Side-chain replacements in a nanobody designed against a RelE/ParE family toxin

The target was a bacterial RelE/ParE family toxin from a type II toxin-antitoxin system. The modelled site lay across several of its strands and the neighboring loops and helical segments. The binder was a nanobody of 126 residues.

Target sequence: MFEVIYNKQAERALLKLPDNLAKRIRKKMRIIAQNPYGHHNNVTKLKDRPGYRLRVGDWRVIYKILDGQVCILVVKIAPRGSVYR

Starting binder sequence: QVQLQESGGGLVQAGGSLRLSCAASGRTYDIVIMGWYRQAPGKEREFVATIFIGGRTKYADSVKGRFTISRDNAKNTVYLQMNSLKPEDTAVYYCAASEVWNYKGGGERPEEYGYWGQGTQVTVSS

Residues were numbered sequentially along each chain, with no antibody scheme. Nothing was measured in a laboratory: structures and outcomes alike were computed predictions. Each trial altered the incumbent, the best design up to that point, and was compared with it. Replacements were carried forward only where stated.

Trial 1. G54R replaced Gly54, in the binder's CDR2 loop, which only grazed target Ile5. Per the model, binding moved downward. The variant could not be placed on the target with confidence, possibly because this position had little room for a long, charged side chain.

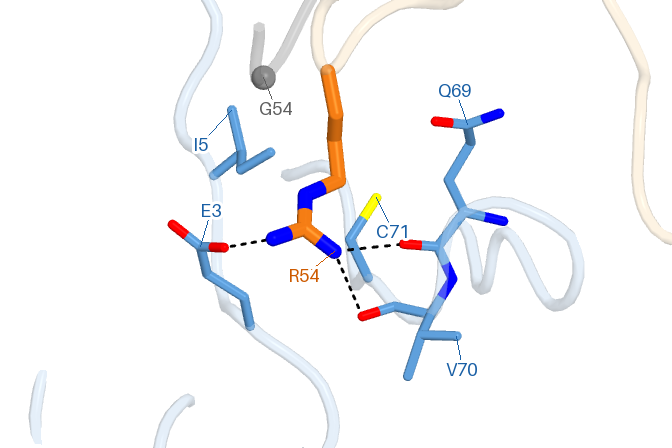
G54R near target Glu3, Ile5 and Cys71, with the old side chain in gray, the new one in orange and target residues in blue. Only one of the repeated predictions is pictured each time, with dashes for its possible hydrogen bonds; the text counts only contacts that most of the models share.

Trial 2. R56Q changed Arg56 in CDR2, which lay against target Gln69 and hydrogen-bonded to its side chain and backbone. With this modification, predicted affinity fell. No reliable complex emerged; glutamine may have lacked the reach to reproduce arginine's bonds.

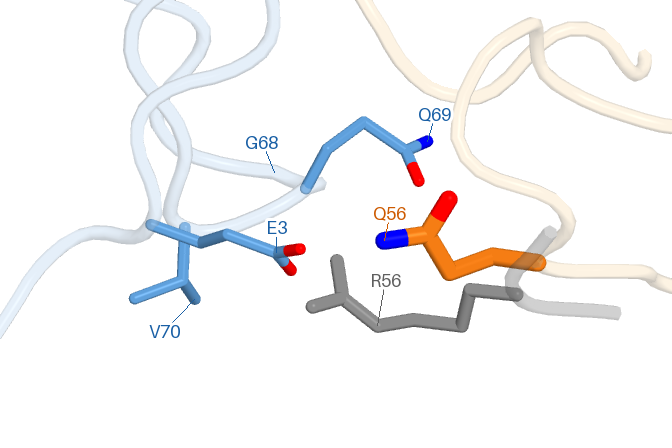
R56Q near target Glu3, Gly68 and Gln69.

Trial 3. V32L, F52S and V100D altered all three binding loops. Binder Val32 had rested on target Leu73, and binder Phe52 on target Leu66, Gln69 and Cys71. Binder Val100 had met target Lys64, Leu73 and Val75, its backbone hydrogen-bonded to the lysine. The variant lost much of its predicted affinity. Its placement was uncertain. A charge among nonpolar strand residues was a plausible cost, but no replacement was isolated.

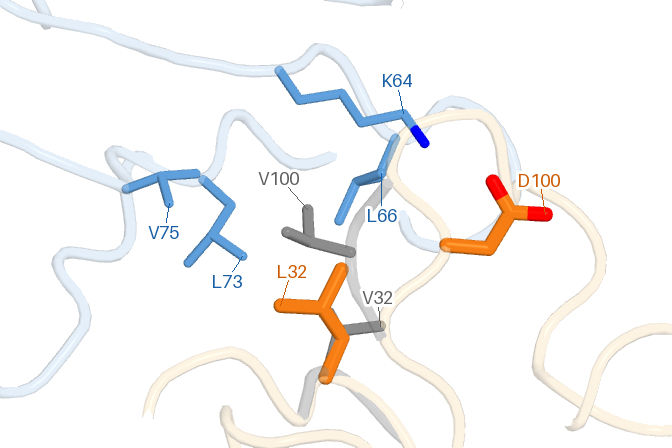
V100D and V32L, laid onto the earlier design's pose, with target Lys64, Leu66, Leu73 and Val75.

Trial 4. Y29D replaced Tyr29 in CDR1, which made only marginal contact with target Asn7. Relative to the incumbent, it made the modelled interaction far stronger, and it was carried forward. Binder Asp29 hydrogen-bonded through its backbone to target Asn7. The smaller side chain probably let the loop settle closer, and its negative charge may have suited nearby target Lys8.

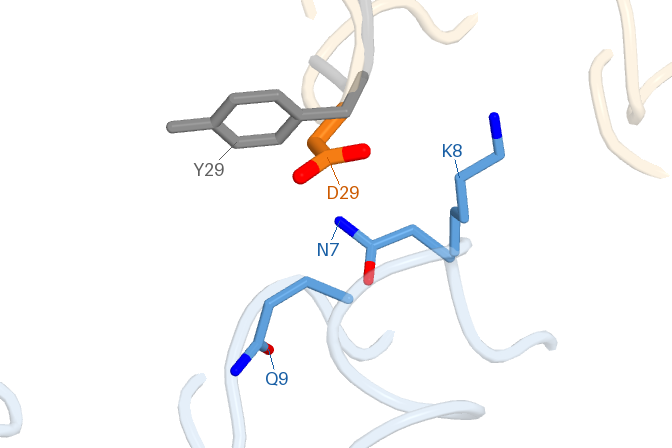
Y29D beside target Asn7, Lys8 and Gln9.

Trial 5. D29E, I53L and V100T changed the aspartate bonded to target Asn7, the CDR2 isoleucine against target Asn7 and Leu73, and the CDR3 valine on the target's strands. Under these replacements, predicted binding was far worse. Binder Glu29 met target Lys8 and formed a salt bridge with target Arg12, but binder Leu53 and Thr100 both lost target Leu73, and binder Trp101 left target Pro50. The lost nonpolar packing may have outweighed the new ion pair.

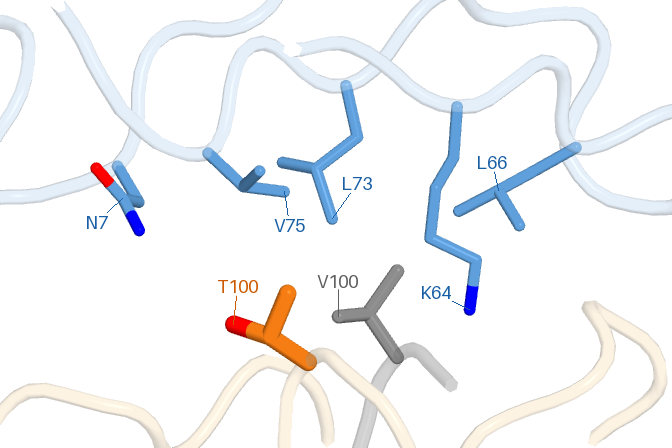
V100T among target Lys64, Leu73 and Val75.

Trial 6. F52V, I53D and W101D replaced two nonpolar CDR2 contacts and the CDR3 tryptophan, which spanned target Leu46, Arg49, Pro50, Ile62, Lys64 and Val75. In silico, affinity declined steeply. No dependable arrangement was found. Removing so much hydrophobic surface while adding two charges was the likely cause, though the contributions could not be separated.

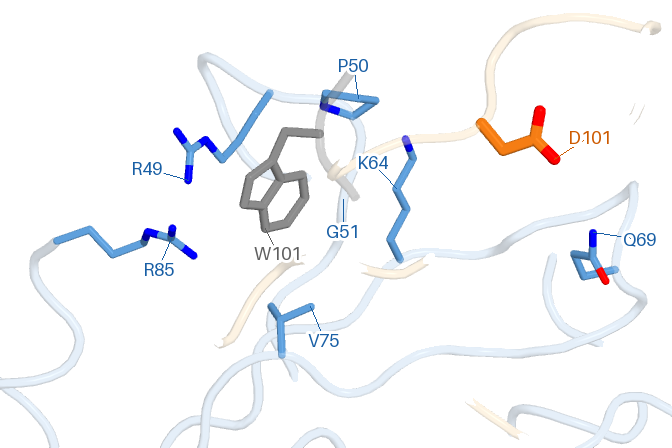
W101D, superposed on the earlier design's pose, with target Arg49, Pro50, Lys64 and Val75.

Trial 7. F52E removed the CDR2 aromatic ring that covered target Leu66, Gln69 and Cys71. Per the model, binding moved sharply downward. The complex was too uncertain to inspect. With the surrounding binder residues as they stood, glutamate apparently could not make up for the ring's packing.

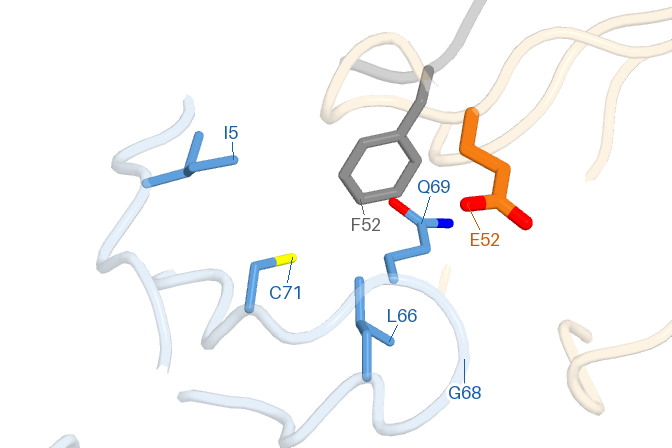
F52E near target Leu66, Gln69 and Cys71.

Trial 8. D30N, I53L and W101D changed a CDR1 aspartate that brushed target Asn7 and Val75, the isoleucine on target Asn7 and Leu73, and the broadly packed tryptophan. Through these replacements, expected affinity fell. Binder Asn30 hydrogen-bonded to target Asn7, binder Leu53 lay against target Ile5 and Leu73, and binder Asp101 formed a salt bridge with target Lys64. The polar gains probably did not repay the loss of the tryptophan's large surface.

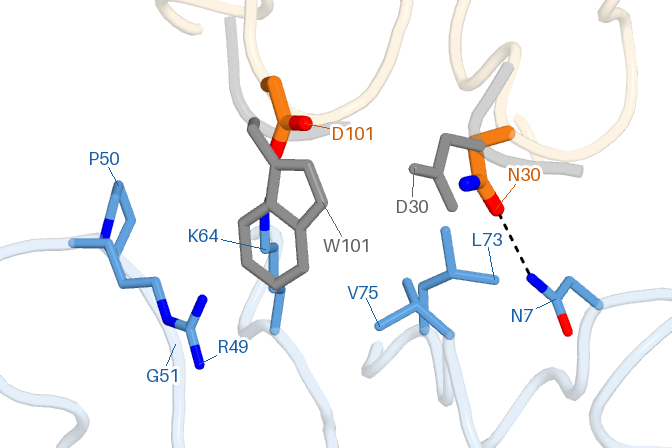
W101D and D30N with target Asn7, Arg49, Pro50 and Lys64.

Trial 9. D29Y, G54T and R56K replaced the binder residues that respectively bonded to target Asn7, grazed Ile5 and bonded to Gln69. The variant suffered a large loss of predicted affinity. Binder Tyr29 lay on target Gln9, binder Thr54 met target Ile5 and Cys71, and binder Lys56 kept only the bond to the target Gln69 backbone. Binder Phe52 lost target Leu66 and Cys71. Given trial 4, the returning tyrosine probably contributed.

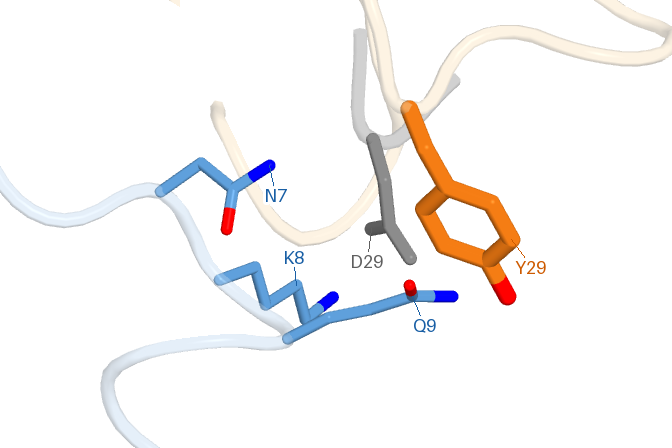
D29Y beside target Asn7, Lys8 and Gln9.

Trial 10. Y103E replaced Tyr103 in CDR3, which lay against target Leu66 and Gln69, hydrogen-bonded to the latter, and bonded through its backbone to target Lys64. Relative to the incumbent, the computed interaction was far weaker. No trustworthy complex resulted, suggesting that a flexible acid could not stand in for the ring over the leucine.

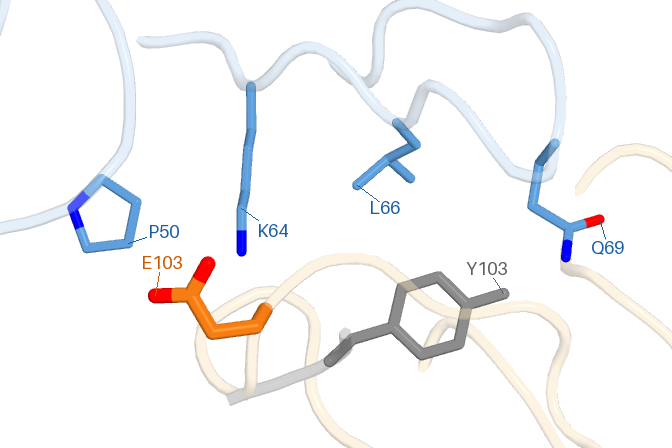
Y103E near target Lys64, Leu66 and Gln69.

Trial 11. F52E, G54A and S98V changed the phenylalanine on target Leu66, Gln69 and Cys71, the glycine near target Ile5, and a CDR3 serine without persistent target contact. Under these replacements, predicted binding was better, and all three entered the incumbent. Binder Glu52 retained only target Gln69, binder Ala54 made glancing contacts, and binder Val98 made no steady ones. CDR1 contacts shifted: Asp29 bonded to the target Gln9 backbone, Asp30 bonded to target Asn7, and Val32 exchanged target Leu73 for Leu66. Since F52E alone had fared badly, the alanine, the valine or both probably reshaped the loops in a way that accommodated it.

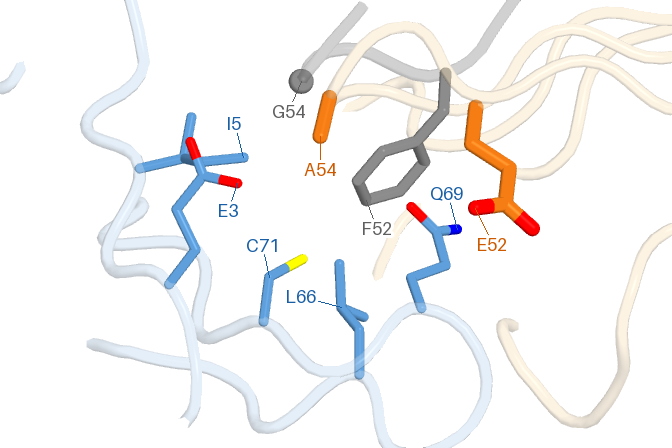
F52E and G54A with target Ile5, Leu66, Gln69 and Cys71.

Trial 12. I53S replaced binder Ile53, which now rested on target Ile5 and Leu73 and bonded through its backbone to target Gln69. In silico, affinity declined greatly. The variant found no convincing position, probably because small, polar serine left the two nonpolar residues uncovered.

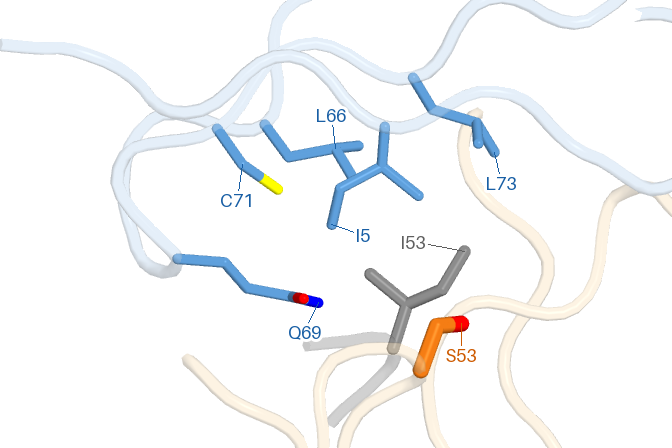
I53S, laid onto the earlier design's pose, with target Ile5, Gln69 and Leu73.

Trial 13. Y103W enlarged binder Tyr103, which covered target Leu66 and Gln69 and now hydrogen-bonded to the backbone of target Gly68 and Gln69. Per the model, binding moved far downward. No reliable contacts could be read. Aromatic character alone seemed insufficient, as tryptophan is bulkier and lacks the hydroxyl.

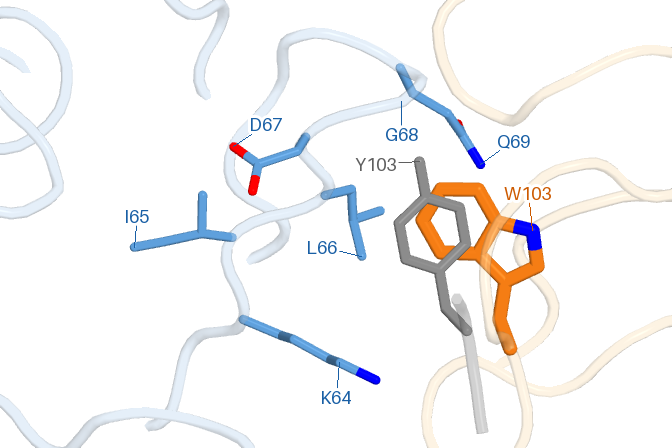
Y103W near target Leu66, Gly68 and Gln69.

Trial 14. I53R put arginine in place of the CDR2 isoleucine on target Ile5 and Leu73. With this modification, predicted affinity fell steeply. The binding mode was unresolved. Read with the serine result, this suggested a need for a nonpolar side chain of moderate size.

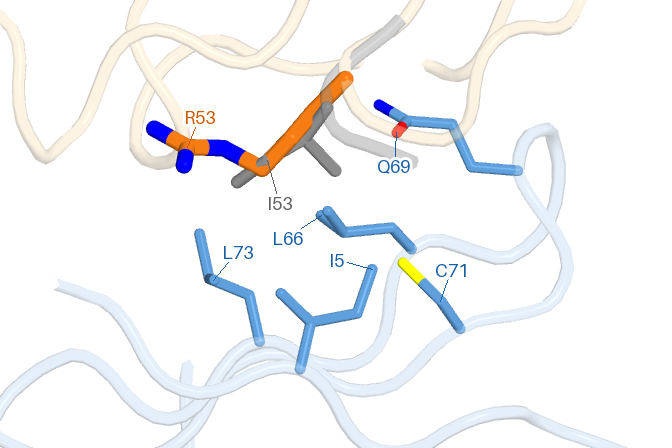
I53R among target Ile5, Cys71 and Leu73.

Trial 15. Y103Q exchanged the CDR3 tyrosine at target Leu66, Gly68 and Gln69 for an amide. The variant lost a great deal of modelled affinity. Binder Gln103 only skimmed target Leu66 and Gln69. Although binder Val100 gained a backbone bond to target Lys64, binder Asp29 lost its bond to target Gln9 and binder Trp101 left target Ile62. A rigid ring was probably needed both to pack and to position the hydrogen-bonding group.

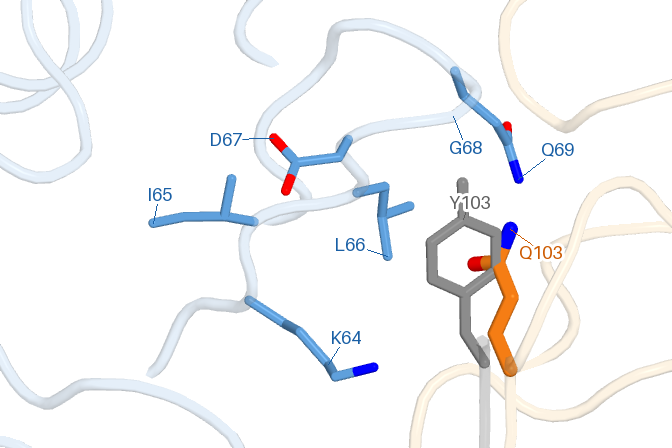
Y103Q near target Leu66, Gly68 and Gln69.

Trial 16. M34V replaced Met34 in CDR1, which had no lasting contact with the target. Relative to the incumbent, it made the predicted interaction stronger, and it was kept. Binder Val34 likewise made no steady contact, and binder Ile53 lost its packing against target Ile5. The contacts did not explain the gain; an indirect effect on loop support was possible.

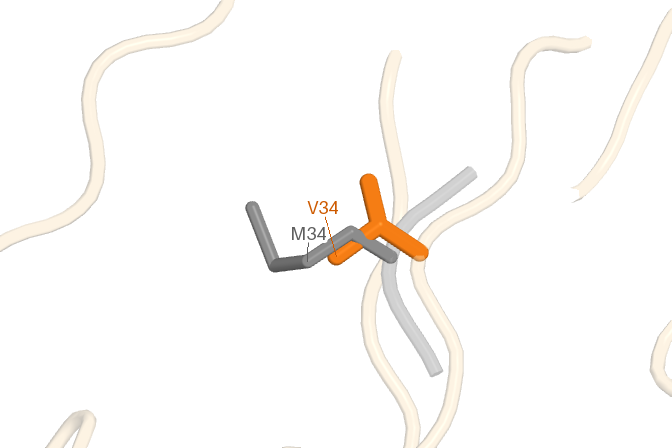
M34V, with no target residue close enough to be drawn.

Trial 17. V100Y enlarged the CDR3 valine seated among target Lys64, Leu73 and Val75. Under this replacement, computed binding was far worse. Binder Tyr100 gained a backbone bond to target Lys64 but lost target Leu73, while binder Asp29 and Asp30 lost their hydrogen bonds to target Asn7. The bulky ring may have shifted the binder enough to loosen CDR1.

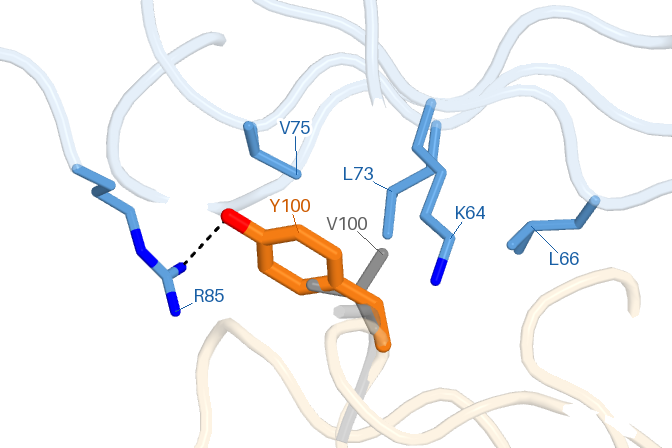
V100Y among target Lys64, Leu73 and Val75.

Trial 18. D29N, W101Y and Y103W changed the aspartate now bonded to target Asn7 and the Lys8 backbone, the tryptophan spanning target Arg49 to Gly51 and the adjacent strands, and the tyrosine on target Leu66 and Gln69. In silico, affinity declined sharply. No credible complex was obtained. Y103W had been damaging alone and might have sufficed, so the other two replacements could not be judged.

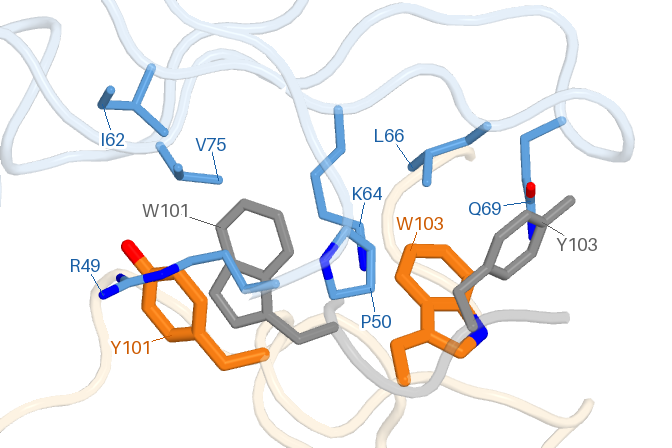
W101Y and Y103W with target Arg49, Pro50, Lys64, Leu66 and Gln69.

Trial 19. E52F returned phenylalanine to the CDR2 position where glutamate lay against target Gln69. Per the model, binding moved downward. The ring met only that glutamine, without regaining target Leu66 or Cys71. Binder Ala54 and Val100 gained backbone bonds, but binder Asp29 lost its bonds to target Asn7 and the Lys8 backbone. The preference at this position thus appeared to depend on the rest of the binder.

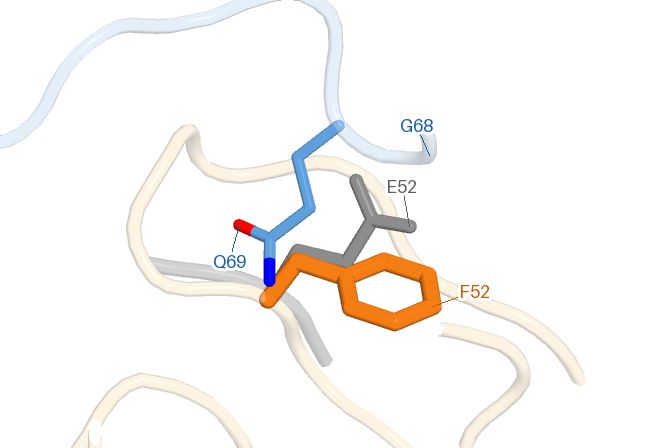
E52F beside target Gly68 and Gln69.

The best design overall was the incumbent from trial 16, carrying Y29D, M34V, F52E, G54A and S98V. Its predicted binding was far better than that of the start, and its interface was modelled with confidence.

Final binder sequence: QVQLQESGGGLVQAGGSLRLSCAASGRTDDIVIVGWYRQAPGKEREFVATIEIAGRTKYADSVKGRFTISRDNAKNTVYLQMNSLKPEDTAVYYCAAVEVWNYKGGGERPEEYGYWGQGTQVTVSS

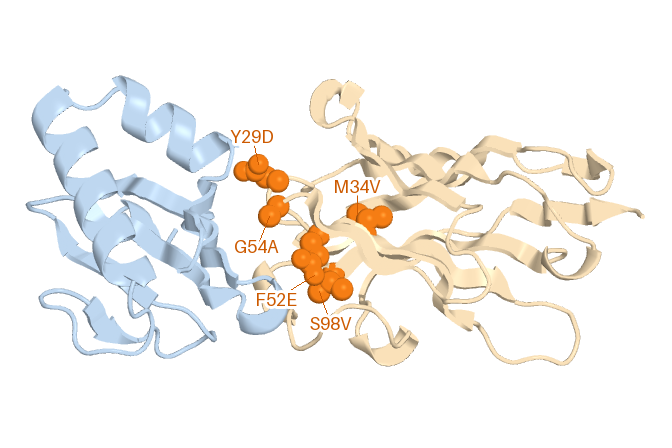
The whole final complex, with the target in pale blue, the binder in pale orange and side chains that differ from the start as orange spheres.

The predictions favored nonpolar coverage of the target's strands, with hydrogen bonds on either side. Medium-sized branched side chains suited binder positions 53 and 100, with isoleucine on target Leu73 and valine on target Lys64, Leu73 and Val75. Binder Trp101 extended this surface to the loop around target Pro50, although it was never replaced alone. Binder position 103 favored tyrosine over glutamate, glutamine and tryptophan, probably because it combined a ring on target Leu66 with a hydroxyl able to reach the nearby backbone.

On the polar flanks, the predictions favored aspartate at binder position 29, which joined binder Asp30 in bonding to target Asn7, and arginine at binder position 56, reaching target Gln69. Glutamate at binder position 52 was favored only in designs that also carried Ala54 and Val98, and valine at binder position 34 helped without steady contact. The predictions argued against polar residues at binder position 53, arginine at 54, tyrosine at 29 or 100, and combinations that traded nonpolar packing for a salt bridge.